Q: The target is an AsnC family transcriptional regulator from Pseudomonadota.

Target sequence: MENETPVIDDIDRRILVLLQSDASLPCSKIASEVGLSQPQCWRRIQQFRRDGWISGVVALLDRTKLGVGTQLFVHVRVNKKDPTSIAEFSRAIRELPEVLECHAILGAFDFMLRVVVPDIDAYHRFHFDKLDHVPHIREVRCMTSVAQVKYTTSLPLM

Starting binder sequence: SPVEVPFSEVKAFAKRLKSSLKKAGISPYPKSFEMTVIRDEKEKVLRISATYDGITLKEVLKLN

Predicted starting complex, target first:
């Protein structure tokens, strides 16, 4: 059976723009902004959730206020690239809460990680107590993010 | 099999780092940091090159 991706109309797009900027908006306010009745708007929002257009709802927390303000980008080169070895590496990475993202890339390095820690001393402990135990690592090159110039979760909707 | 850096080597590295930063007149809390760690299986060591606000330290840590 073929899954057909639902077509979103212009009203749907406007609802999603509002929701991705502030998901706590009351349905009544969204409905007013887009020219729907509250029940019509509610049904559209529930459909977005059922169809997977809305993948999740989370709070965005301030890393600095919560004591994990140091961010690093970490490039990793592995010495074994067969599917089994990559699966072992990936499984180990998924268990590290300090790693917020891990991307397979093409180039001199095989993976790029985004890591958050309290400070550079904490990164050293993370590196040697945890990251160094991940299988198949040949080389790690990390660098601090000295300034986060832009960060957004908002997708450009057309 | 897993090969790990002994805890004593990690402590010694941290101590040398603080001392080297102090001798260079650098804050113990640098603004920028980069580090390269290369696992040398033949010699059973980690080769570390770490740069703190433009000052580079090189270390070799033994693997078990």
């Amino acid at each position: 059976m073929e899954n057909e991706t639902p077509v979103i109309d212009d009203i749907d797009r406007r609802i999603l723009v509002l929701l991705q900027s502030d998901a706590s908006l009351p349905c009544s306010k969204i409905a007013s902004e887009v020219g729907l009745s509250q029940p019509q708007c509610w049904r559209r929002i529930q459909q977005f959730r059922r169809d997977g257009w809305i993948s999740g709802v989370v709070a965005l927390l301030d890393r600095t206020k919560l004591g994990v303000g140091t961010q690093l980008f970490v490039h990793v080169r592995v010495n074994k690239k067969d599917p089994t070895s990559i699966a072992e590496f990936s499984r180990a990475i998924r268990e590290l809460p300090e790693v917020l993202e891990c991307h397979a890339i093409l180039g001199a390095f095989d993976f790029m990680l985004r890591v958050v820690v309290p400070d550079i001393d904490a990164y050293h402990r993370f590196h040697f107590d945890k990251l160094d135990h991940v299988p198949h690592i040949r080389e790690v090159r990390c660098m601090t993010s000295v300034a986060q110039v832009k960060y957004t979760t908002s997708l450009p909707l057309m | 099999s897993p090969v790990e850096v002994p805890f004593s080597e990690v402590k010694a590295f941290a101590k040398r780092l603080k001392s080297s930063l102090k001798k260079a007149g650098i804050s113990p809390y640098p603004k920028s940091f980069e580090m390269t760690v290369i696992r040398d299986e033949k010699e059973k060591v980690l080769r570390i090159s770490a740069t703190y606000d433009g000052i580079t330290l090189k270390e070799v840590l033994k693997l078990n």

A: The structures are modeled, so read every effect on binding as a prediction rather than a measurement.

Q: Is predicted binding to the target lower or higher after V10I+A14M+Y29K?

A: Higher, and this becomes the parent sequence. In the binder's first helix, I10 rests against target F128, which valine only grazed, and M14 reaches target H124, where alanine had no stable contact. Loop position 29 has no lasting partner either way. The longer nonpolar side chains plausibly fill the interface better, though no single mutation can take the credit.

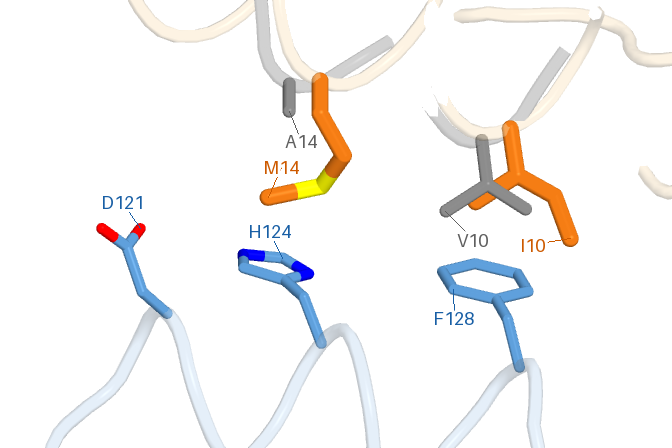
V10I and A14M near target D121, H124 and F128, with old side chains gray, new ones orange and target residues blue. These views use one predicted model apiece and draw its polar contacts as dashes; a bond that most other predictions lack is treated as absent in the text.

Q: Tell me whether F33Y+M35L+T36Y leaves predicted binding better or worse than the parent sequence's.

A: Far worse. All three lie in the binder's second strand, which pairs with the target's backbone. Y33 gains a hydrogen bond to target H124 but loses packing against target Y123 and T144. L35 keeps target H127 while giving up Y123 and H124. Y36 adds a hydrogen bond to target E139 and contact with R141, apparently too little to offset the lost packing.

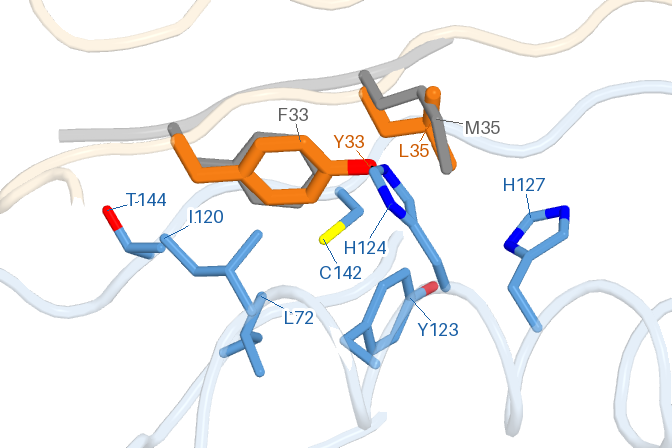
F33Y and M35L among target I120, Y123, H124, H127 and T144.

Q: Would F33L+M35R+R39A likely compromise the binder's hold on the target?

A: Yes, severely in the prediction, and no reliable bound arrangement emerges. In the parent sequence, F33 and M35 lie against target Y123 and H124, while R39 forms a salt bridge with target D132. Burying a charge at 35 or removing that bridge could each be costly.

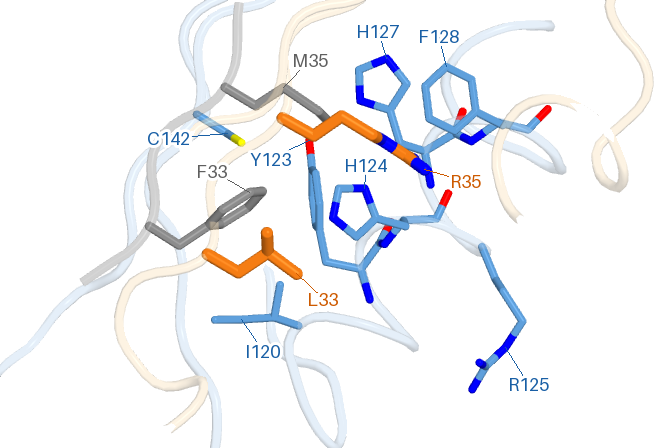
F33L and M35R, overlaid on the parent's pose, near target I120, Y123, H124 and H127.

Q: Does M35Y+L46V+I48N make the expected binding lower or higher?

A: Much lower, with the binder's placement too uncertain to describe new contacts. L46 and I48, in the binder's third strand, normally cover target F128. A shorter valine and a polar asparagine probably suit that ring poorly, and a rigid tyrosine may not fit where the flexible M35 sits.

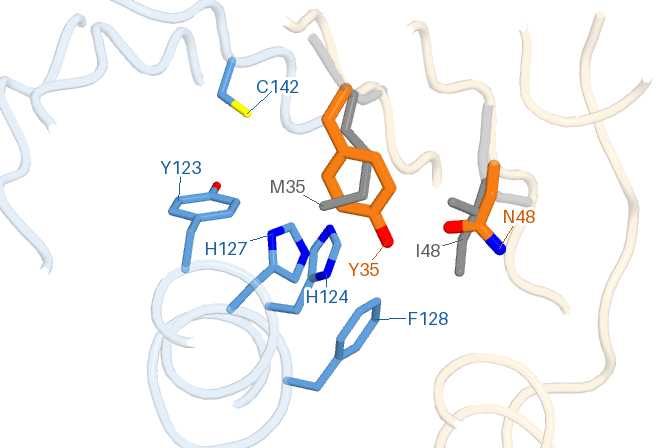
M35Y and I48N beside target Y123, H124, H127 and F128.

Q: Is modeled binding better or worse with K18N+V37Y+R39E?

A: Far worse, and the binder has no dependable position. The mutations remove the positive charges that pair binder K18 with target D121 and binder R39 with target D132. Glutamate could repel that aspartate, and tyrosine might crowd target H127, which V37 normally touches.

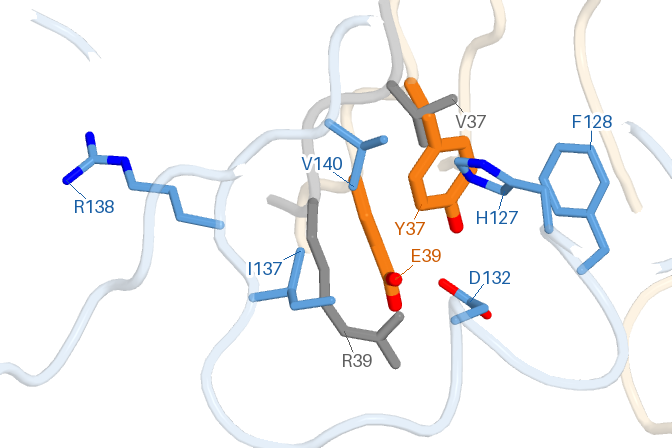
V37Y and R39E near target H127, D132, R138 and V140.

Q: Would S32D+M35L+L46F be expected to loosen the hold?

A: Yes, greatly, and the modeled complex is too uncertain to read. In the parent sequence, loop residue S32 only brushes target T144 and V146, whereas M35 and L46 press against the target's helix. M35L now appears in two large losses, making it a suspect, although it is never tested alone.

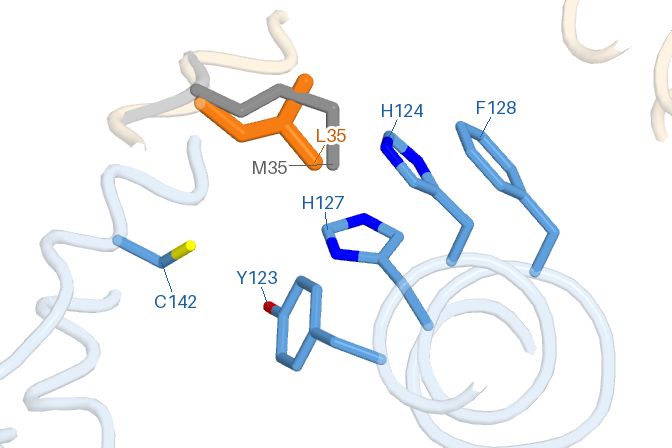
M35L amid target Y123, H124, H127, F128 and C142.

Q: Is computed binding lower or higher after S1M+E34F+V37S?

A: Lower. Binder position 1 still has no steady partner, and F34 touches target M143 as glutamate did. S37 keeps the backbone bond to target V140 but trades packing against target H127 for a hydrogen bond. Binder M35 also loses target Y123 and H124. Serine may be too small to replace valine's packing.

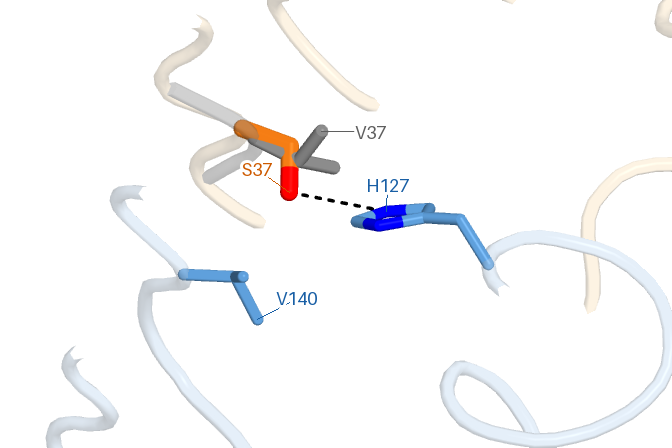
V37S beside target H127 and V140.

Q: Tell me whether M35R+L46M+I48F is predicted to bind better or worse than the parent sequence.

A: Far worse, with no trustworthy picture of the complex. Binder positions 46 and 48, previously against target F128, stay hydrophobic but change shape. Arginine at 35 again puts a charge where methionine lay among the target's rings, a plausible cause that this trial cannot isolate.

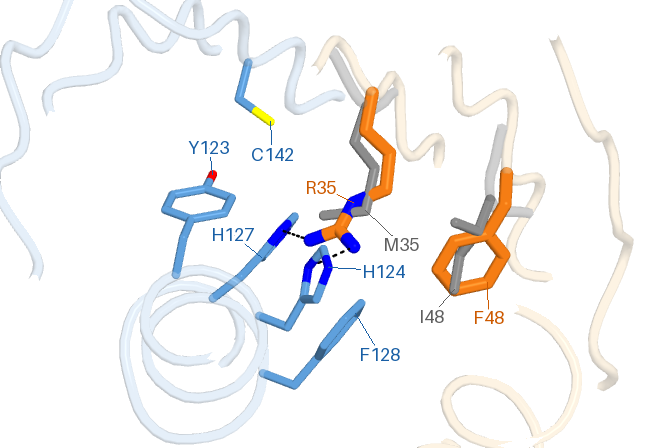
M35R and I48F near target Y123, H124, H127 and F128.

Q: Would F33I+Y52F likely compromise the hold?

A: Yes, the predicted loss is large. I33 retains target I120 and H124 but no longer packs against L72, Y123, C142 or T144. F52, in the binder's third strand, touches target I120 and H124 but lacks the hydroxyl that bonded to the histidine. Either that missing bond or isoleucine's branching near the backbone could matter.

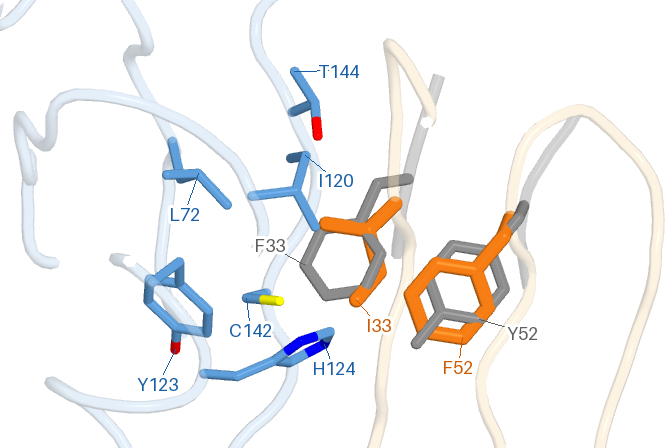
F33I and Y52F among target L72, I120, Y123, H124 and C142.

Q: After S1G+V60I, is predicted binding lower or higher?

A: Neither; it is essentially the same, so the parent sequence stays. The binder's first residue and position 60, in its second helix, make no lasting contact with the target before or after.

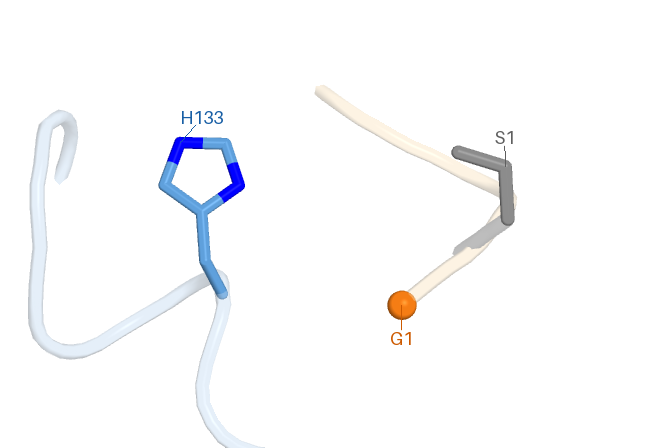
S1G near target H133, with the earlier binder overlaid on the new pose.

Q: Does M14E+T51I+I55K leave modeled binding better or worse?

A: Neither; it looks about equal, and nothing is carried forward. E14 gives up methionine's contact with target H124 and just grazes R125, while binder positions 51 and 55 stay off the interface. Binder Y52 and L61 gain packing against target H124 and F128, respectively, which may compensate.

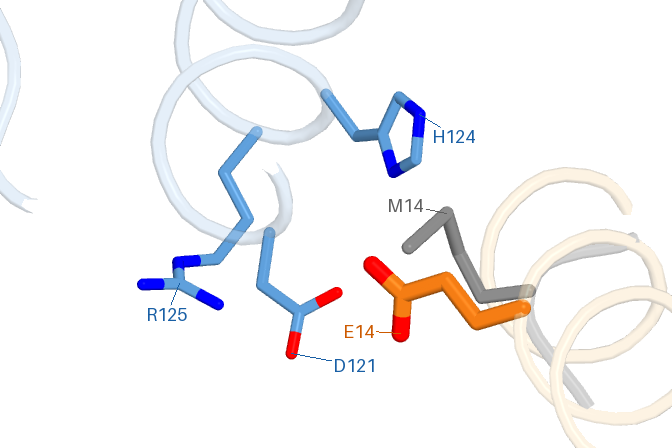
M14E beside target D121, H124 and R125.

Q: Is E4Y+S32Q+R39H likely to weaken the hold?

A: Unlikely; the predicted hold stays about the same, and the parent sequence stands. Y4 touches target H133 without glutamate's hydrogen bond, and Q32 remains peripheral. H39 replaces the salt bridge to target D132 with a hydrogen bond and leans against target I137 and R138. A full positive charge at 39 therefore seems dispensable.

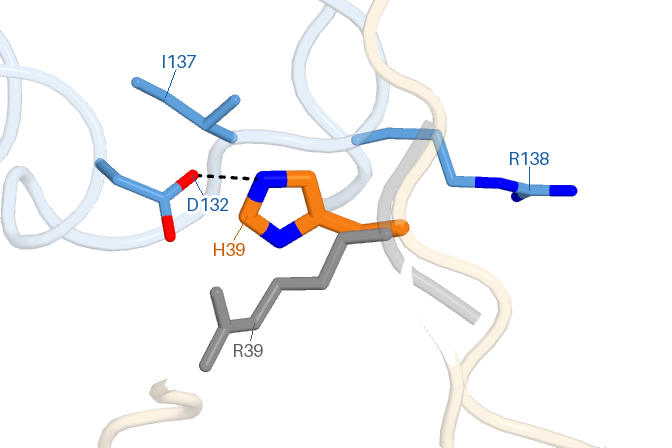
R39H next to target D132, I137 and R138.

Q: Is expected binding lower or higher after M14A+S32Q+I38K?

A: Lower. A14 loses target H124, Q32 now rests against target V146, and K38 touches target E139 as isoleucine did, with no salt bridge despite the opposite charges. Binder P30 also loses target I120, and binder R39 loses one hydrogen bond to target R138. These scattered losses may add up.

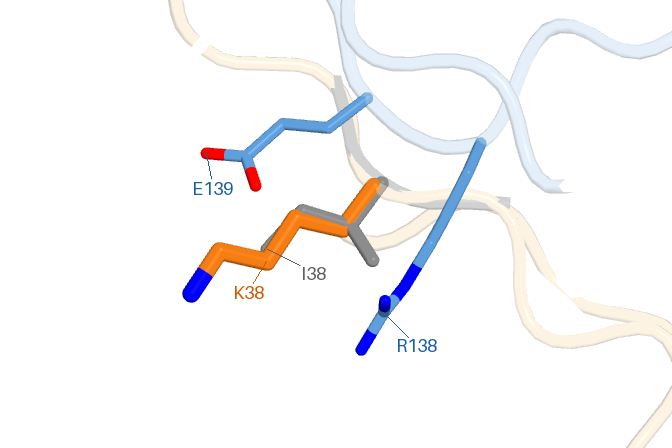
I38K beside target R138 and E139.

Q: Tell me whether I10V+E34Q+V37E makes predicted binding better or worse.

A: Neither; it is about level, so these mutations are set aside. V10 and Q34 keep the contacts with target F128 and M143, respectively. E37 comes near the like charge of target D132, yet both hydrogen bonds to and packs against target H127. Binder M35 loses target Y123 and H124, as it did alongside V37S, so retained packing at 37 may be the difference.

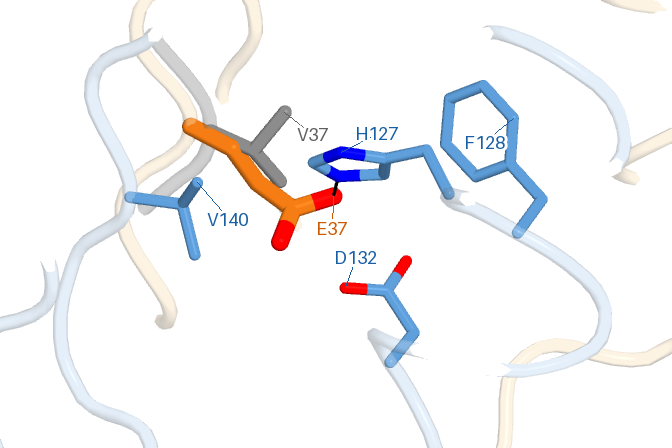
V37E among target H127, F128, D132 and V140.

Q: Would M14N+F33A likely compromise the hold?

A: Yes, it is predicted to weaken. N14 exchanges packing against target H124 for a hydrogen bond. A33 keeps its backbone bonds to target T144, but of phenylalanine's packing partners only target I120 remains. Strand pairing apparently does not make up for an emptier pocket.

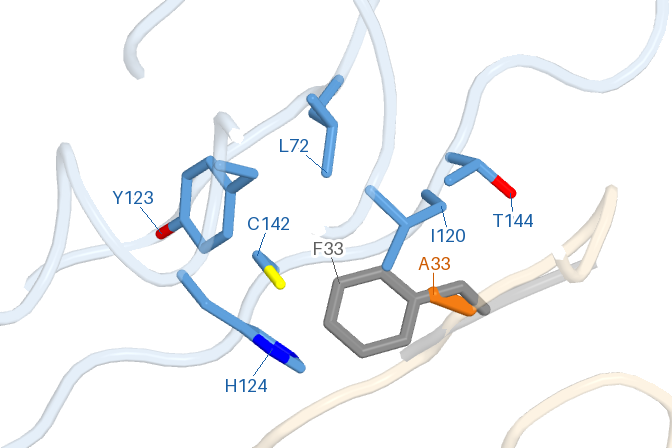
F33A with target L72, I120, Y123, H124, C142 and T144.

Q: With E4T+M14Q+F33N, is computed binding lower or higher?

A: Lower. T4 loses the hydrogen bond to target H133, and Q14 only skims target H124 and R125. N33 adds a hydrogen bond to target T144 but packs against target I120 alone. A small polar side chain is probably a poor match for this largely nonpolar pocket.

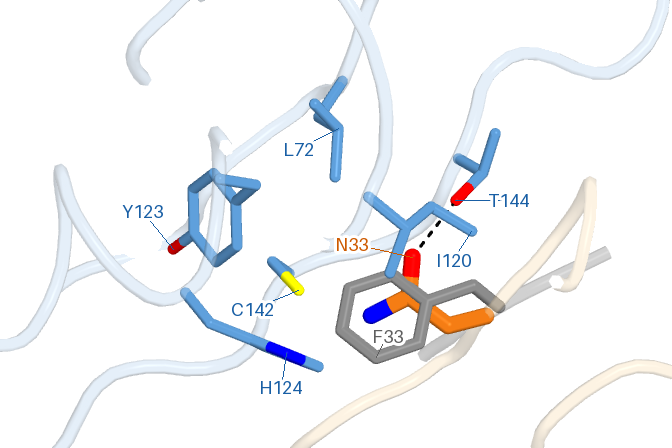
F33N near target L72, I120, Y123, C142 and T144.

Q: Does S1G+F33L+I55L leave predicted binding better or worse than the parent sequence's?

A: Better, making this the new parent sequence. Binder positions 1 and 55 remain without stable contacts. L33 reaches fewer residues than phenylalanine but keeps target I120, Y123 and C142, while binder M35, Y52 and L61 gain packing against target C142, H124 and F128, respectively. Leucine may let its neighbors settle, though it is not tested alone. This also suggests that M35R or R39A drove the earlier loss involving F33L.

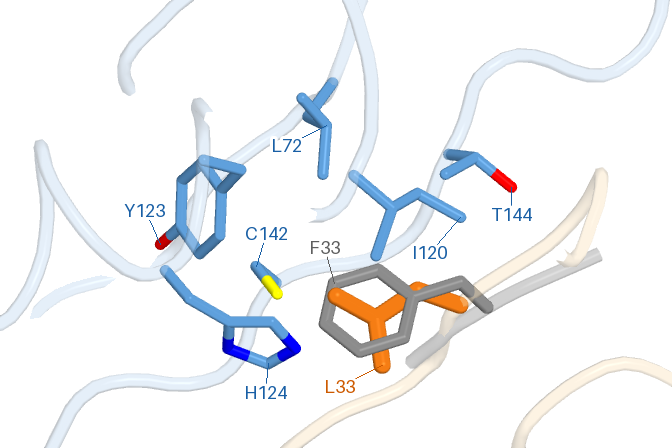
F33L among target L72, I120, Y123, H124, C142 and T144.

Q: Would E34Q+V60I likely compromise the hold?

A: Unlikely; the hold is predicted to tighten greatly, and both mutations are kept. Q34 gives up glutamate's salt bridge to target R141 and only brushes C142 and M143, while binder I60 has no steady partner. Elsewhere, binder K11 gains a salt bridge to target D129, and binder M14 shifts from target H124 to R125 and F128. The local contacts do not explain the gain, and each mutation appeared earlier in a neutral trial, so context probably matters.

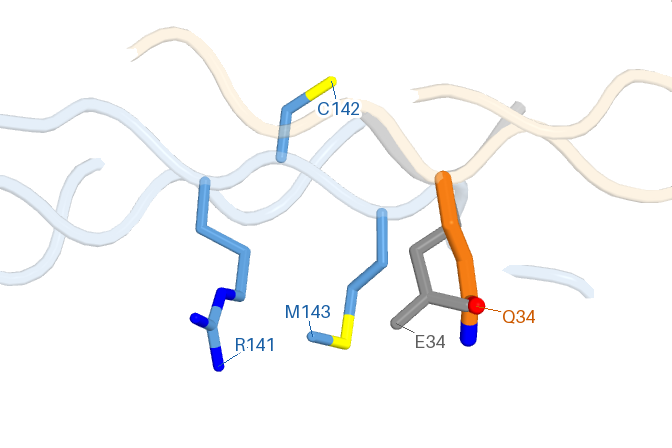
E34Q beside target R141, C142 and M143.

Q: Which design comes out best overall?

A: The one carrying S1G+V10I+A14M+Y29K+F33L+E34Q+I55L+V60I, which is predicted to bind far better than the start, with a confidently modeled interface.

Final sequence: GPVEVPFSEIKAFMKRLKSSLKKAGISPKPKSLQMTVIRDEKEKVLRISATYDGLTLKEILKLN

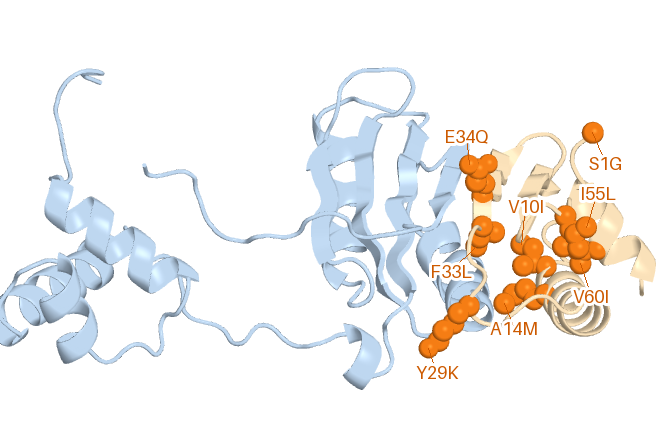
The whole final complex, with the target pale blue, the binder pale orange and side chains that differ from the start as orange spheres.

Q: What does this target want from a binder?

A: The predictions favor a strand whose positions 33, 35, 37 and 39 make backbone bonds to target T144, C142, V140 and R138. Along it, they favor leucine or phenylalanine at 33, methionine at 35, a side chain at 37 that packs against target H127, and arginine or histidine at 39 to engage target D132. Glutamine at 34 is favored together with I60 in the final background.

They also favor a nonpolar cluster around target F128, supplied by binder I10, F13, M14, M35, V37, L46 and I48. At its edges, binder K11 and K18 pair with target D129 and D121, and binder Y52 hydrogen bonds to target H124.

They lean against replacing M35, altering L46 or I48, or putting tyrosine, isoleucine, alanine or asparagine at 33, serine or tyrosine at 37, and alanine or glutamate at 39. Those warnings all come from combined mutations, but a recurring lesson is that a new hydrogen bond often fails to repay lost packing.